# Mutating a minibinder against glutathione S-transferase GST-4.5

A tryptophan, set beside a tyrosine on one helix, marks this site on glutathione S-transferase GST-4.5. Nearby loops offer hydrophobic side chains and exposed backbone to a 72-residue helical minibinder. Every structure and binding outcome here is computed rather than measured.

Target sequence: MEPVLFYGVPHGCSFGSIVALEWLGQPYRLHRIDMLSKRSDSFATVSPLGQTPAMITKDGKPLTESLAILHSIAARGLDKGLGFAQGTKKFDELNWMLSYLHTTLHSALGYGWNAYKLEEDDHAGKAFLRRLAREKSAEAYGYLQGVLEGREWLVGDAKTVGDAYFIGIARWGEDLGLFDIAREFPGIHKHMARLEADPAVIFAHAIEDETPHKSSGGFRGQLTVQELDTRLAA

Starting binder: SGSDDSAEEAFVQKMLNDPRTRRFLEKQLEEQLAAGDSDDDLYARWARRRGFRSDDPEDQLRMIARYLIRQI

The predicted pose of the binder on its target:
Amino acid sequence: MEPVLFYGVPHGCSFGSIVALEWLGQPYRLHRIDMLSKRSDSFATVSPLGQTPAMITKDGKPLTESLAILHSIAARGLDKGLGFAQGTKKFDELNWMLSYLHTTLHSALGYGWNAYKLEEDDHAGKAFLRRLAREKSAEAYGYLQGVLEGREWLVGDAKTVGDAYFIGIARWGEDLGLFDIAREFPGIHKHMARLEADPAVIFAHAIEDETPHKSSGGFRGQLTVQELDTRLAA
Amino acid sequence: SGSDDSAEEAFVQKMLNDPRTRRFLEKQLEEQLAAGDSDDDLYARWARRRGFRSDDPEDQLRMIARYLIRQI
């Protein structure tokens, strides 16, 4: 049975996983979570915390967290260079990059999203979280820009799930109004612009925005709620 | 404060000015209105708690966008 990736709102965390699945080229389906409504009991089985991305793997098992999902995709895409075998130097390099993206860049930008969750009149808390987001994200963008000097890809000589994760979260610096990335981090901007031309990234945008889309990979269509319920009942 | 409120408003306006994102928000609004009353409508409960009371479609799109930003 093909895996199913669950995703939510535009600009959300699932973007990189959709890109990675397109690059993998194997059959998969998508299911958008209606963020305006209470999560279904079926989705709660897949993602107890109600978060996206979430995935039902090829073996019918739930898997959550972007980093875990991307490792799972990478392991299926070794022949495409999307990941590397565990126990190799290249795996250690990719795992380091995925970890850095997760614990440093994603977490730093996440303070900016969390500021919107504070009480509307908590102006000091919001200002603090935005300042923290900017300071820590600037450090991370600067480091990643250095990694990209003289390189086309974050790890090795071809695109990996590291680049997929990167494009899904690097856009948040401008979304949150924290940076003019083209001016402040031209190397980051260059890599983002290059990835934005990739057919998988274009597809992921169209999926998020519910506009006409063309898969360059193995997308098999949206999974309906009824199909999801049937799959989880088995 | 004002600068944080300005950042949220700027992002909401960016979403509404982007034709693809705007169309997505319009579809969400259409589905919201077509669904009728539902105990499971988290957005409606959230908006009601904030005293939102506008029939202006543009205000409705802004409020849905504000809700969705908090889901990221």

At the start, binder F11, I69 and I72 gather around that tryptophan, target W113. Binder D40, L42 and Y43 form backbone hydrogen bonds with the target loop carrying L36 and K38, while binder R20 and F24 lie against the region around target D209.

## Variant 1: D4A

D4A, in the binder's first helix, is predicted to be helpful. The aspartate rests against target K126 and forms a salt bridge with R130. Alanine gives up the bridge but packs against both residues. Exposed salt bridges often contribute little, and a small, helix-favoring residue may sit better against these long side chains. This variant becomes the working design.

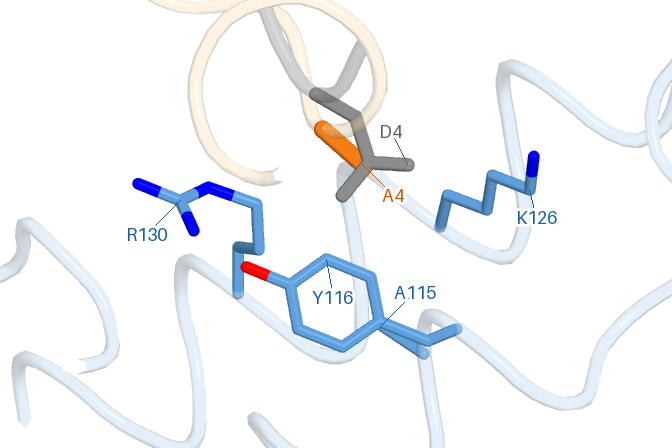
D4A near target Y116, K126 and R130, with the old side chain gray, the new one orange and target residues blue. Only one of the repeated predictions is pictured each time, with dashes for its possible hydrogen bonds; only those that persist from model to model count as bonds in the text.

## Variant 2: G2L and E31R

Together, G2L and E31R are predicted to be very helpful. In the binder's N-terminal loop, glycine only grazes target R130, whereas L2 makes a backbone hydrogen bond to it. On helix 2, E31 has no lasting partner, but R31 forms a salt bridge with target E210, a natural charge match. Elsewhere, binder K14 loses its bridge to target D175. Either mutation could account for the gain, and both join D4A in the working design.

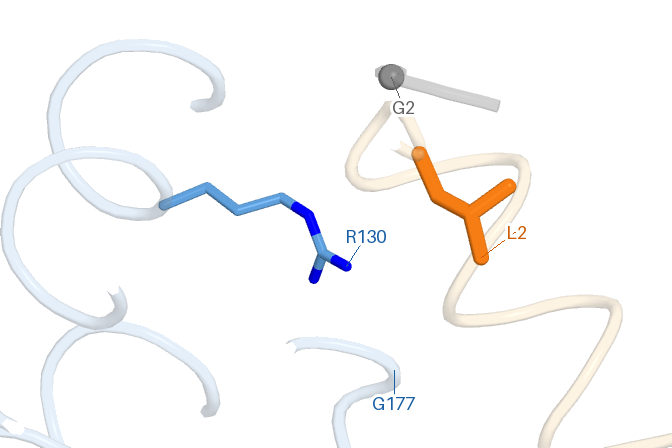
G2L beside target R130 and G177.

## Variant 3: Y67F

On helix 4, Y67F is predicted to be harmless, with no real gain. Removing the hydroxyl costs a hydrogen bond to the backbone of target M35, along with packing there, but the ring stays against target L36. The hydroxyl therefore seems dispensable. The working design keeps tyrosine.

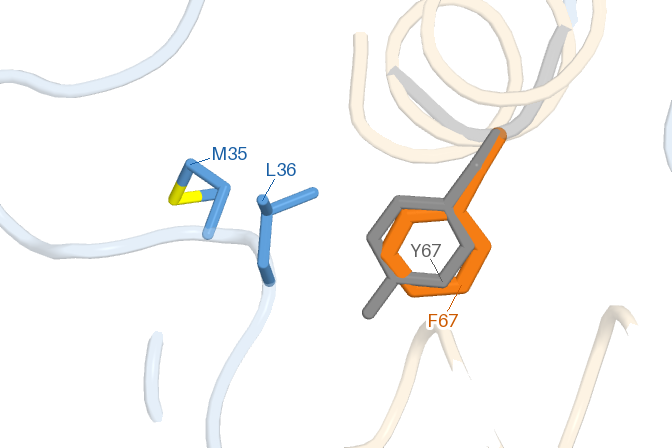
Y67F beside target M35 and L36.

## Variant 4: F24Y and K27R

The helix 2 pair F24Y and K27R comes out neutral in the prediction. Tyrosine covers target P10, R32 and E210 just as phenylalanine does. Arginine retains lysine's hydrogen bond to the backbone of target E210 and adds a salt bridge, while binder Y67 loses its packing against target M35. Neither mutation is kept.

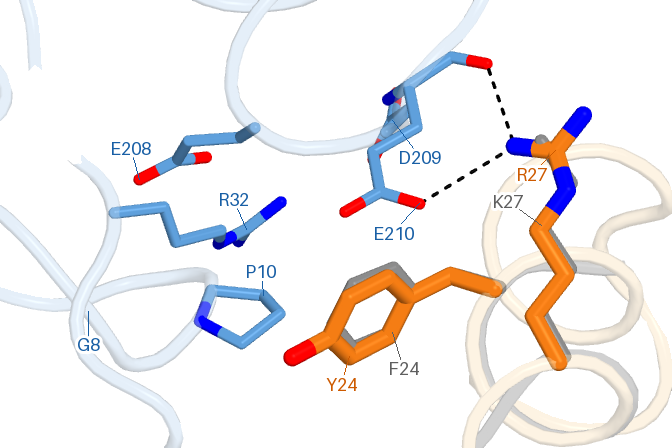
F24Y and K27R with target P10, R32, D209 and E210.

## Variant 5: F24Y and I69L

Combining F24Y with I69L is predicted to be harmful. The ring at binder position 24 again keeps its partners. On helix 4, I69 touches both target W113 and Y116, but leucine reaches only W113. Since F24Y is tolerated in variant 4, the changed branching at position 69 is the likelier cause, though it is not tested alone. Both are dropped.

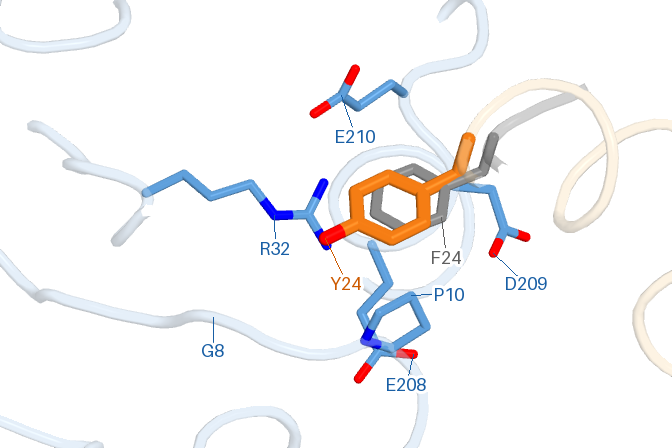
F24Y among target P10, R32 and E210.

## Variant 6: R20A and A35M

R20A with A35M, both on helix 2, is predicted to be harmless but no improvement. Alanine at position 20 still touches target D209 and loses T211. The binder's new methionine only brushes target S37, from a position that had no steady contact, so it probably buries little surface. The working design stands.

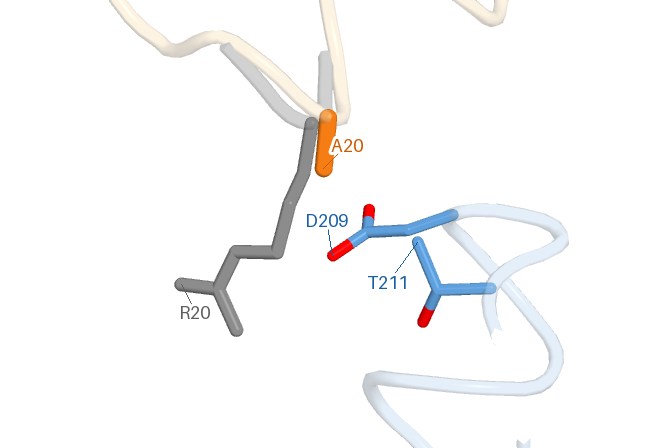
R20A next to target D209 and T211.

## Variant 7: F24R and R70D

The prediction for F24R with R70D is strongly harmful. Binder R24 gains a salt bridge to target E210, but gives up the ring's packing against target P10 and R32 and puts positive charge near R32. On helix 4, D70 makes a backbone hydrogen bond to target K117 in place of arginine's packing and hydrogen bond with Y116. Either loss could matter, and the pair is discarded.

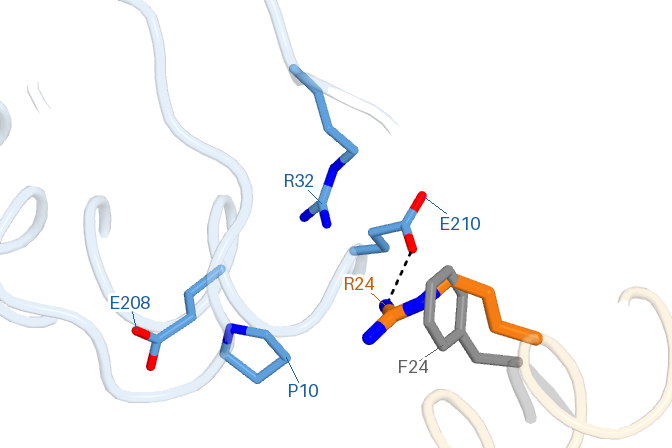
F24R near target P10, R32 and E210, with the old binder overlaid on the new pose.

## Variant 8: L2K and S3F

At the N-terminus, L2K and S3F are together predicted to be harmful. Binder L2's backbone hydrogen bond and S3's glancing contact with target R130 both disappear, and neither replacement finds a stable partner. Lysine may be repelled by the arginine, although its effect cannot be separated from that of S3F. Neither is carried forward.

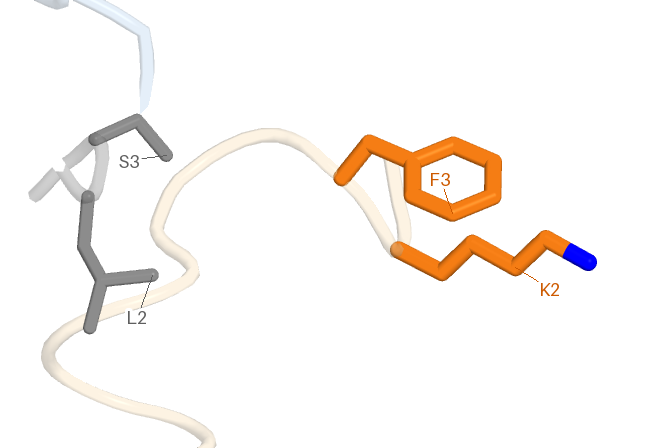
L2K and S3F, with the old binder overlaid on the new pose and no target residue near enough to draw.

## Variant 9: L2Q

L2Q alone is predicted to be harmful. The backbone hydrogen bond to target R130 fades to a marginal contact. Glutamine is uncharged, so repulsion cannot explain both replacements. Leucine may instead favor a loop conformation that presents the backbone to R130, and it stays.

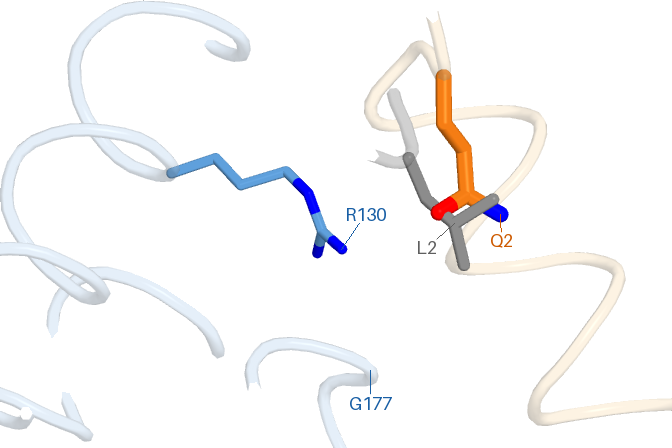
L2Q beside target R130 and G177.

## Variant 10: R20A

By itself, R20A has a neutral predicted effect. Contact with target D209 again survives while that with T211 goes, suggesting that the long side chain adds little despite its acidic neighbor. The working design is unchanged.

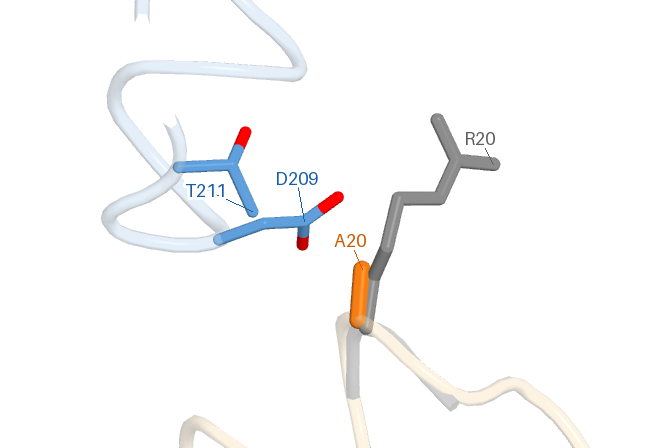
R20A with target D209 and T211.

## Variant 11: Y67M

A harmful effect is predicted for Y67M. Methionine still touches target L36 but loses the hydrogen bond and packing with target M35. Binder Y43 also loses its backbone bond and packing with L36. Phenylalanine gives up the same M35 contacts without penalty, so the aromatic ring may be what keeps this region seated. Tyrosine remains.

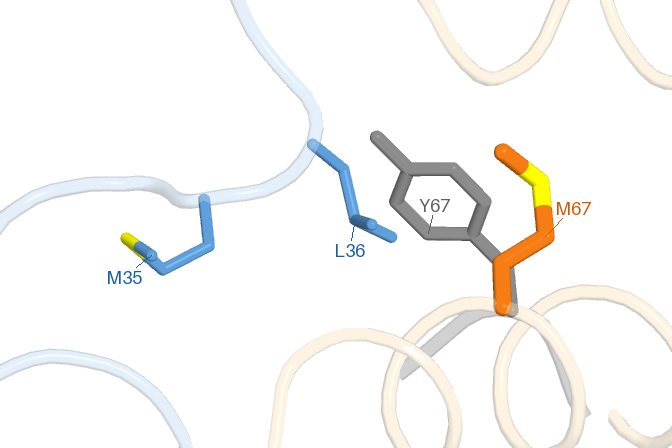
Y67M against target M35 and L36.

## Variant 12: K27R and L33E

K27R plus L33E is predicted to be harmless, leaving the design about level. Binder R27 hydrogen-bonds to the backbone of target D209 as well as E210, and adds a salt bridge to E210. Binder position 33, also on helix 2, has no steady target contact before or after. The pair is not adopted.

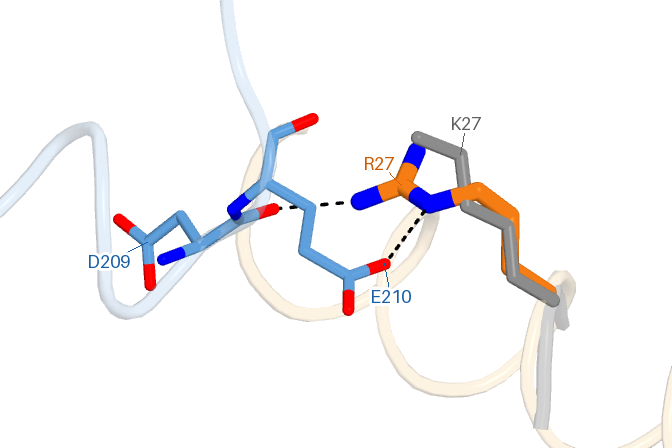
K27R beside target D209 and E210.

## Variant 13: K27R

Taken alone, K27R is predicted to be neutral. Arginine makes the same polar contacts as in variant 12 and also packs against target E210. The contacts do not explain why this brings no gain. Lysine stays.

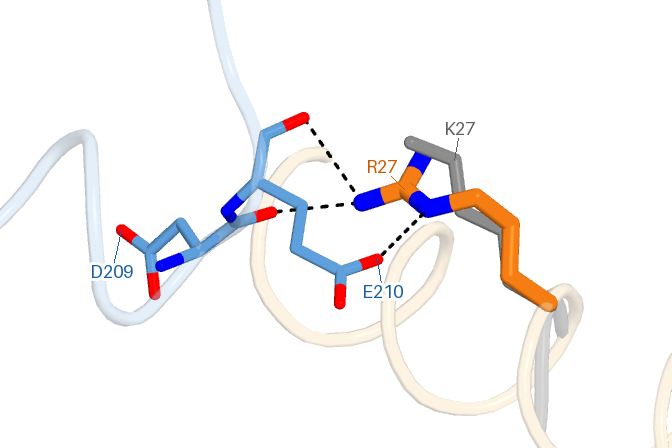
K27R alone, with target D209 and E210.

## Variant 14: Y43F and Y67I

Pairing Y43F with Y67I is predicted to be harmful. On helix 3, F43 loses the backbone hydrogen bond to target L36 and scarcely reaches it. Binder I67 keeps L36 but loses target M35. The resemblance to Y67M suggests the missing ring at position 67 is responsible, though Y43F may contribute. Both are set aside.

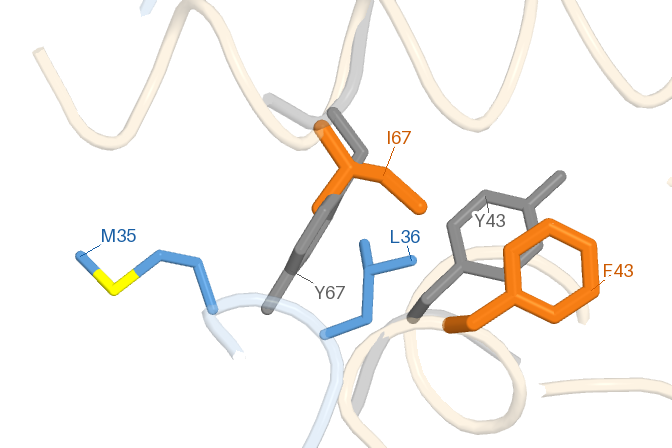
Y67I and Y43F around target M35 and L36.

## Variant 15: D5L and D40L

D5L and D40L together are predicted to be very harmful. On helix 1, L5 trades aspartate's salt bridge with target K126 for packing against H123. In the binder loop, L40 preserves the backbone bond and packing with target K38. Elsewhere, binder L2 loses its bond to target R130, and binder I69 leaves target W113. The contacts point toward D5L, but neither mutation is isolated, and neither is kept.

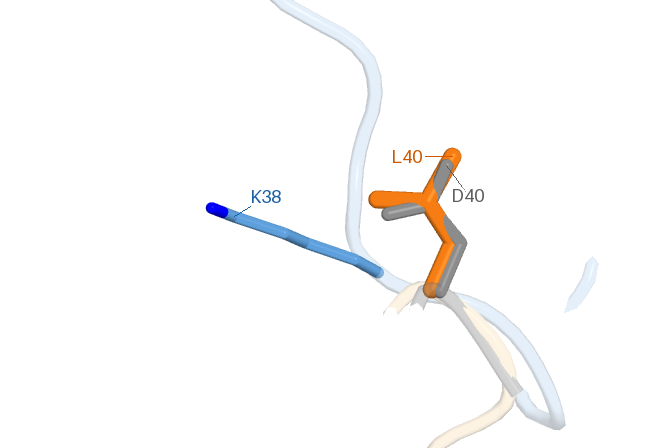
D40L next to target K38.

## Final design: G2L, D4A and E31R

The best design is variant 2, which carries G2L, D4A and E31R. It is predicted to be far better than the start, and its interface is modelled with confidence.

Final binder: SLSADSAEEAFVQKMLNDPRTRRFLEKQLERQLAAGDSDDDLYARWARRRGFRSDDPEDQLRMIARYLIRQI

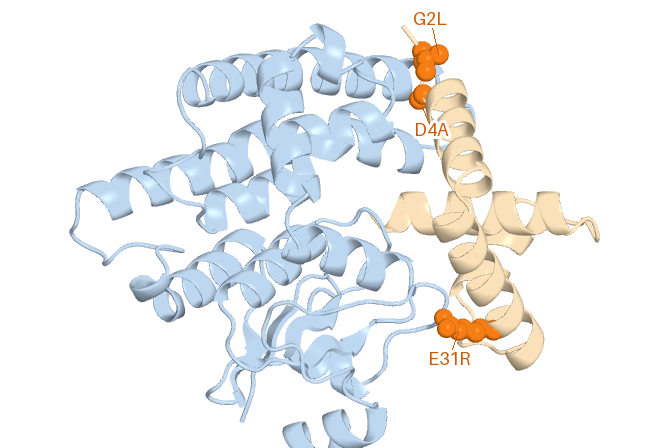
The final complex, with the target pale blue, the binder pale orange and side chains that differ from the start as orange spheres.

## What this target wants

The predictions favor a hydrophobic core, with binder F11, I69 and I72 around target W113, and L68 against target V9 and L36. Backbone bonds from binder D40, L42 and Y43 hold the adjoining target loop. Most of this rests on modelled contacts rather than individual mutations. Binder positions 24 and 67 appear to want aromatic rings, with either phenylalanine or tyrosine tolerated.

Near target K126 and R130, the predictions favor leucine at binder position 2, alanine at 4 and probably aspartate at 5. Binder R31 complements target E210, though its separate contribution is unknown, while arginine at 20 or 27 offers no clear advantage.

The predictions argue against polar replacements for binder L2 and nonaromatic ones for Y67. Less certainly, because the evidence comes from pairs, they also disfavor positive charge at binder position 24 and changes to I69 or R70 that give up contact with target Y116.